Q: The target is the mRNA interferase MazF, from Actinomycetes: MVNPRFGEVWNAPSGSVLPGGMLCLIVSSDDFNRIRRQYVIVEVVADQLSGDAIICDLGPIGVALTGAPFTVGSSWFAEAESPLAVLDKPIARRAADQIRAILGP

The starting nanobody, numbered sequentially, is: QVQLQESGGGLVQAGGSLRLSCVASGRISSDNLMVWFRQAPGKERKFVAAIRNGSTMYAESVKGRFTISRDNAKNTVHLQMNSLKPEDTAVYYCHSLDLKTKRDYWGKGTQVTVSS

Computed backbone of the complex, before any changes:
Amino acid sequence: MVNPRFGEVWNAPSGSVLPGGMLCLIVSSDDFNRIRRQYVIVEVVADQLSGDAIICDLGPIGVALTGAPFTVGSSWFAEAESPLAVLDKPIARRAADQIRAILGP
Amino acid sequence: QVQLQESGGGLVQAGGSLRLSCVASGRISSDNLMVWFRQAPGKERKFVAAIRNGSTMYAESVKGRFTISRDNAKNTVHLQMNSLKPEDTAVYYCHSLDLKTKRDYWGKGTQVTVSS
């Protein structure tokens, strides 16, 4: 059983209707993930979609759609073995900060 | 249709260096994400380094010691491994992922053994 962690990027074929799955960046904290067995994620895509989209640049990994976070259960990762990448801490923090900024006070 | 072949593994003493290569036998877009992973016996496969469009990312445990590079003309990705430690002992796998189609390919792996 895998345990996705904050800042990791995963290919989650079990949780996507698209062939080949969906790339996910884990933005929830390790404590939340462990306690709840749930993960707040954002989709990762190859390139920036539009100039108005809320996104975070992940360098070689692509672009995180930080404007559209959502929660998934551990079943999304049932067939995965390892993360595709682990983000540098400043990049992972920037993505999480963007998500915090869309929440009301 | 695409096959990835790793080479350059072997036995080396701690503090030594190795250079791994991964050659693709078919067309791979220069825009593909190329990743090195490693797997020690009894452990899960772990991310080591990634490169795409000249941009790189490294696992914390290898930063400053390993360097990933890509030669598009030769359809090859390299992993230069310096200051090797016994903890680096693993089978190293090359992986190619098309971020748009999610099509991926795995190599068969090359063994790296670091002795003290």

A: All structures and binding outcomes here are predictions from a modelled interface, not measurements.

Q: What do the binder changes K100R and K102R do?

A: The ranking stays about the same, and so does the baseline. Both are in CDR3. R100 repeats lysine's contact with target A46 and salt bridge to D47. R102 still touches target G20 and L23, adding G21, M22 and a hydrogen bond to the G21 backbone, without evident benefit.

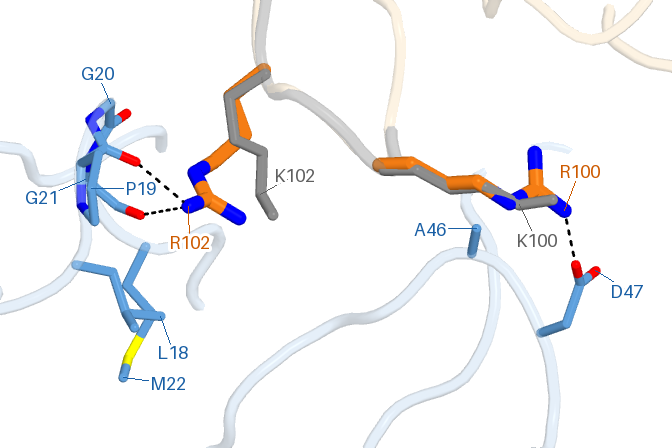
K100R and K102R near target G21 and D47, with old side chains gray, new ones orange and target residues blue. These views use one predicted model apiece and draw its polar contacts as dashes; the text counts only contacts that most of the models share.

Q: How about L33F, S55R, L99F and K100R?

A: This ranks far lower, with no reliable binding pose. In the baseline, CDR1's L33 lies against target P60 and I61, CDR2's S55 against P60, and both CDR3 residues against A46. The larger side chains may crowd these surfaces, but no single change can be blamed.

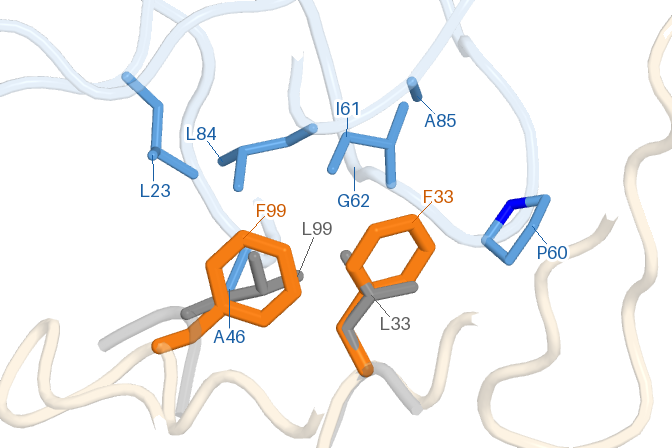
L99F and L33F with target A46, P60 and I61.

Q: And L33F with A50I, R52I and S55G?

A: It falls far lower, and its placement is uncertain. Isoleucine cannot reproduce the salt bridge from CDR2's R52 to target D47, one plausible cost. The other changes reshape the surface facing target P60.

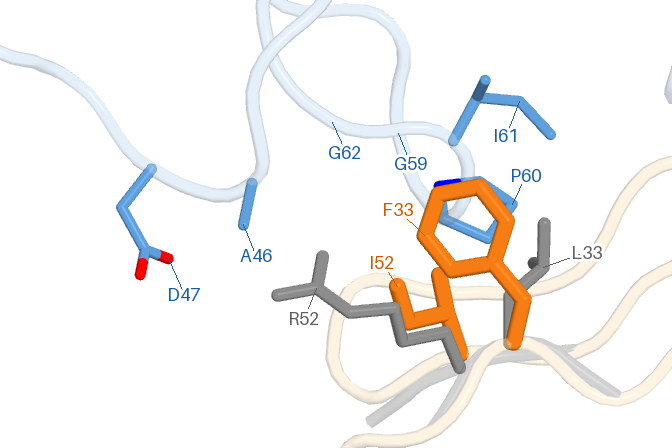
R52I and L33F overlaid on the baseline pose, near target D47 and P60.

Q: What follows from A50R, I51F, R52Q and L99K?

A: A far lower rank, again without a dependable pose. Q52 gives up the charge that pairs with target D47. Binder A50 grazes target P60 and I61, and L99 rests on A46, so the new charges may meet unsuitable nonpolar surfaces.

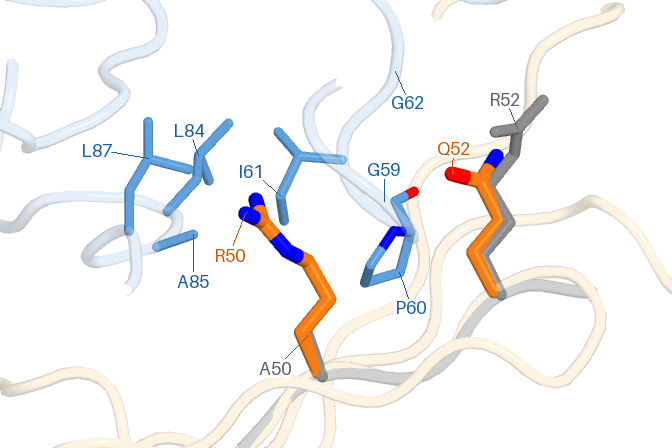
A50R and R52Q overlaid on the baseline pose, near target P60 and I61.

Q: Where do S55P and Y58K land?

A: Lower than the baseline. Proline only brushes target P60, where serine made firmer contact, and may constrain CDR2. K58, like the tyrosine, hardly reaches target D88. A new hydrogen bond from binder R52 to the P60 backbone apparently fails to compensate.

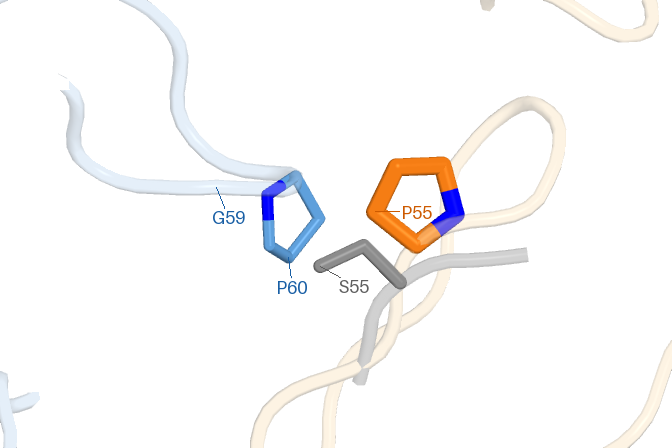
S55P beside target G59 and P60.

Q: What about L33M and I51M?

A: The pair ranks far lower, and no convincing pose emerges. Binder I51 only skims target P60, while L33 sits firmly on P60 and I61. Losing leucine's branched shape may be the greater cost, though this step cannot separate the two.

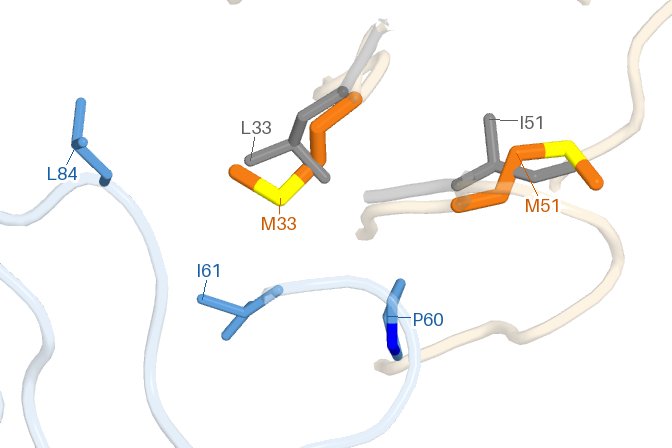
L33M and I51M near target P60, I61 and L84.

Q: How do M57L and K100Y fare?

A: They rank higher and become the baseline. In CDR2, L57 keeps methionine's contacts with target P60, I61 and L87, using a less flexible side chain. Y100 still covers target A46 but trades the D47 salt bridge for packing and a hydrogen bond. Binder L33 also gains target L84. Closer fit may explain the gain, with credit shared between the changes.

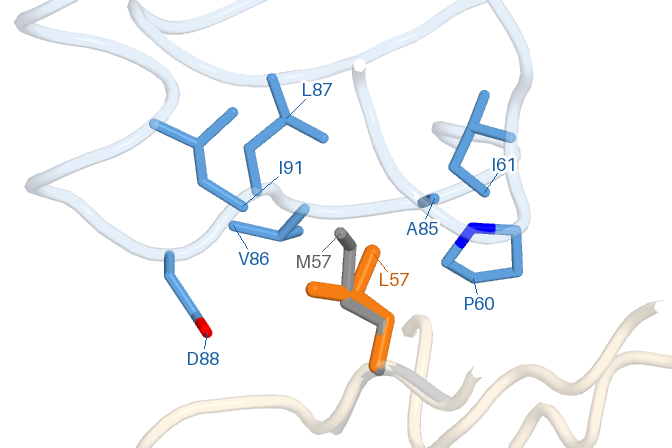
M57L among target P60, I61 and L87.

Q: What happens with S55V, T56Y, K102W and D104V?

A: The design drops far lower and lacks a trustworthy pose. Binder S55 and T56 border target P60, while K102 touches L23 and D104 touches V17. Two new aromatic rings could be hard to accommodate, but the cause is unresolved.

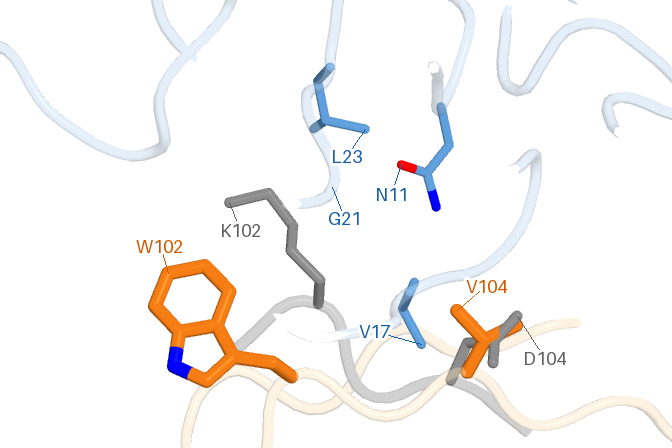
K102W and D104V overlaid on the baseline pose, near target V17 and L23.

Q: And L33Q with Y100D?

A: Far lower, with the binding position unsettled. Q33 would bring a polar amide to the hydrophobic patch of target P60, I61 and L84. D100 removes the ring and would set a negative charge beside target D47. Either could hurt.

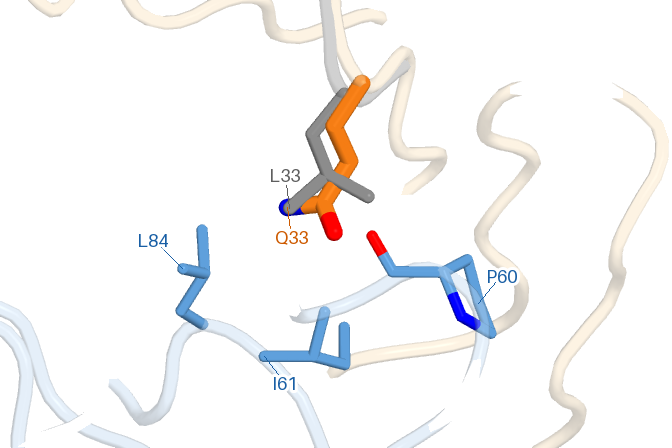
L33Q overlaid on the baseline pose, near target P60, I61 and L84.

Q: What comes of I51L and S55R?

A: A higher rank, so both carry forward. Where serine touched only target P60, R55 also lies along G59 and forms a salt bridge with target D57. L51 remains marginal to P60, making arginine the likelier contributor. S55R's earlier appearance in a poorly ranked group shows how companion changes can obscure a residue's value.

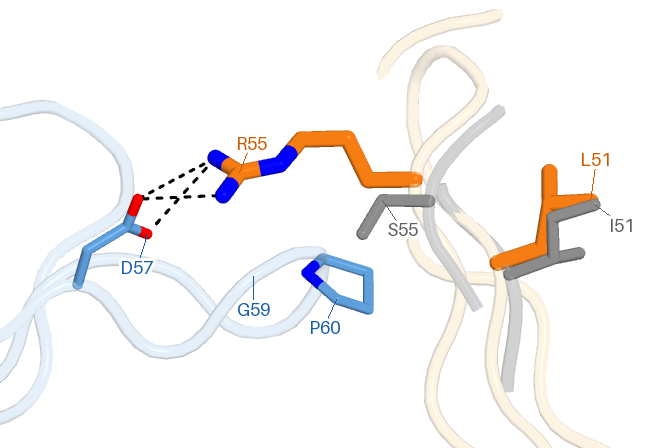
S55R and I51L near target D57, G59 and P60.

Q: How about Y58I, K102R, R103E and D104Q?

A: This set ranks higher and is the new baseline. The contacts do little to explain why. I58 still just grazes target D88, R102 keeps lysine's contacts with target G20 and L23, E103 has no steady partner, as before, and Q104 now brushes target N11.

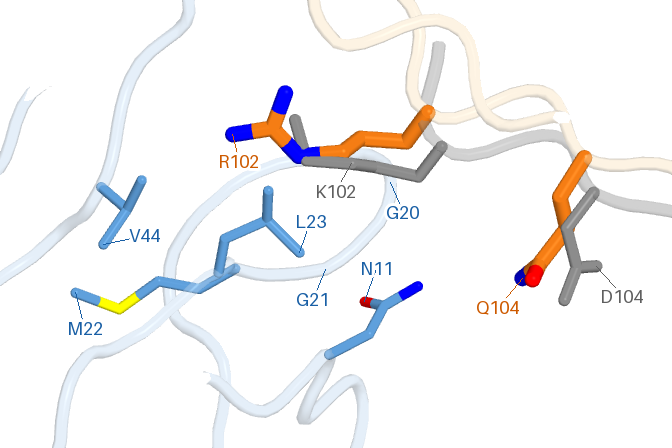
K102R and D104Q near target N11, G20 and L23.

Q: What is the effect of L33K and R102Y?

A: The rank is far lower, and the model finds no credible pose. K33 would bury a charge against target P60, I61 and L84, which is usually costly. Y102 also puts a rigid ring where a flexible chain met target G20 and L23.

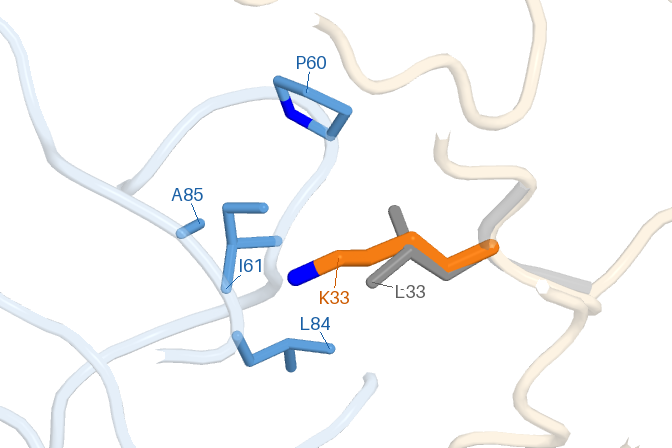
L33K overlaid on the baseline pose, near target P60, I61 and L84.

Q: And R52S with Y100D?

A: These also place far lower, leaving the pose in doubt. Binder R52 pairs with target D47, hydrogen bonds to the A46 backbone and touches P60, which serine is probably too short to do. With Y100 turned acidic, D47 would lose both partners and face a like charge.

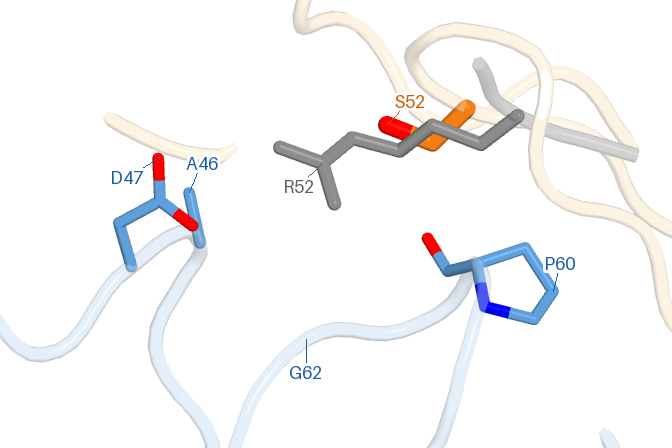
R52S near target A46, D47 and P60.

Q: What do R55K and L57E do?

A: They rank far lower. K55 still touches target G59 and P60 but loses the D57 salt bridge despite keeping its charge. Binder E57 keeps P60 but gives up target I61 and L87, and although it hydrogen bonds to the target's D88 backbone, it sits near that residue's negative charge. Elsewhere, binder L33 loses target L84, and binder R45 loses its links to target E81 and S82. A new salt bridge from binder E44 to target R5 apparently cannot offset this.

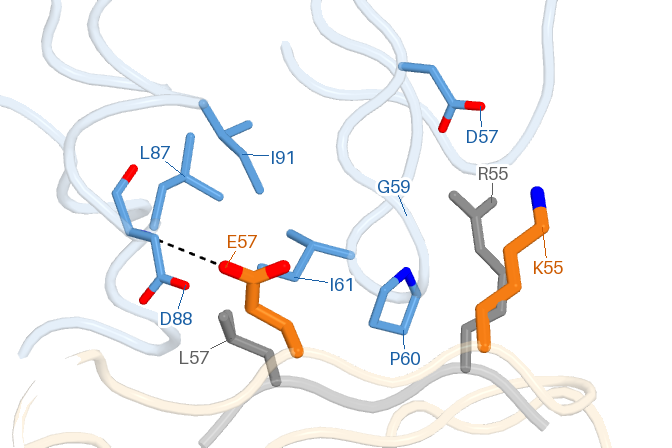
L57E and R55K near target D57, I61, L87 and D88.

Q: Where do L33F, R55Q, I58K and R102K leave things?

A: Lower than the baseline. F33 keeps leucine's contacts and adds target A85, so a ring can fit here, though binder L57 loses target I61. Q55 retains only P60, giving up target G59 and the D57 salt bridge, a plausible cost. K58 and K102 contact the target much as their predecessors do. Binder R52 and L99 gain contacts with target P60 and I61 respectively, evidently not enough.

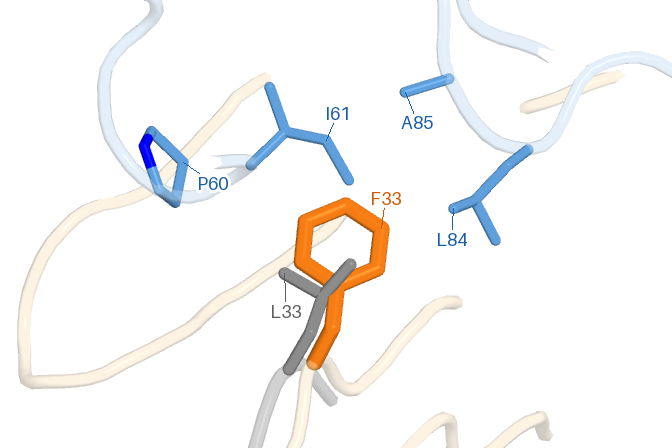
L33F against target P60, I61, L84 and A85.

Q: What about L51M and T56S?

A: The rank is essentially level, so the baseline stands. Both CDR2 positions only skim target P60, before and after. Methionine's tolerance at 51 suggests that L33M was the costlier half of the earlier methionine pair, although the baseline differs.

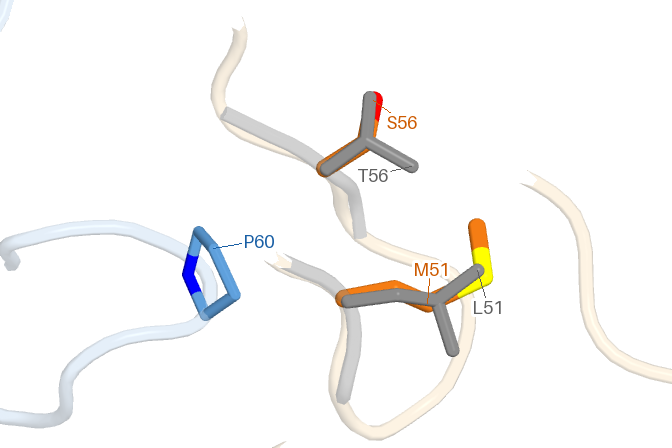
L51M and T56S beside target P60.

Q: Which design is best overall?

A: The one carrying I51L, S55R, M57L, Y58I, K100Y, K102R, R103E and D104Q. It ranks far higher than the start, with a confidently predicted interface.

Its sequence is: QVQLQESGGGLVQAGGSLRLSCVASGRISSDNLMVWFRQAPGKERKFVAALRNGRTLIAESVKGRFTISRDNAKNTVHLQMNSLKPEDTAVYYCHSLDLYTREQYWGKGTQVTVSS

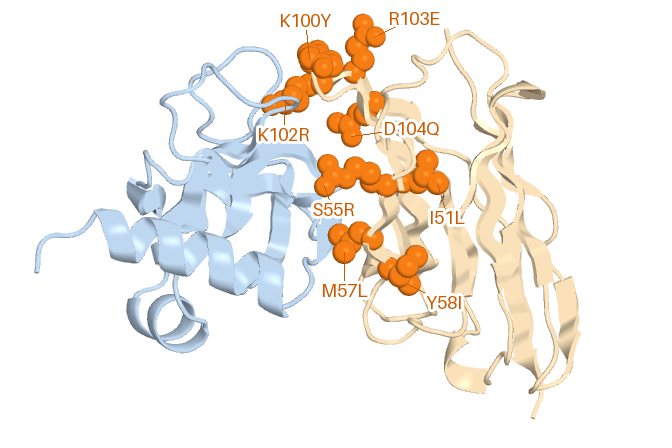
The final complex, target pale blue and binder pale orange, with side chains that differ from the start as orange spheres.

Q: What does this target want from a binder?

A: The predictions favor a hydrophobic center with well-placed polar partners around it. Binder L33 and L57 cover target P60 and I61, extending to L84 and L87. Framework F37 and F47 meet the target's L84 to V86 stretch, while L97 and L99 cover target L23, L84 and A46. Of these, F37, F47 and L97 were never varied.

Around that center, the predictions favor binder R52 and Y100 at target D47, R55 at target D57, and a long basic side chain at 102 against target G20 and L23. Framework R45 and K63, also untested, pair with target E81 and D88. Binder positions 51 and 56 tolerate conservative swaps.

They disfavor polar or charged residues at 33, acids at 57 or 100, and losing either CDR2 arginine. Every design replacing L33 ranks lower, but since all changes come in groups, these individual preferences remain inferences.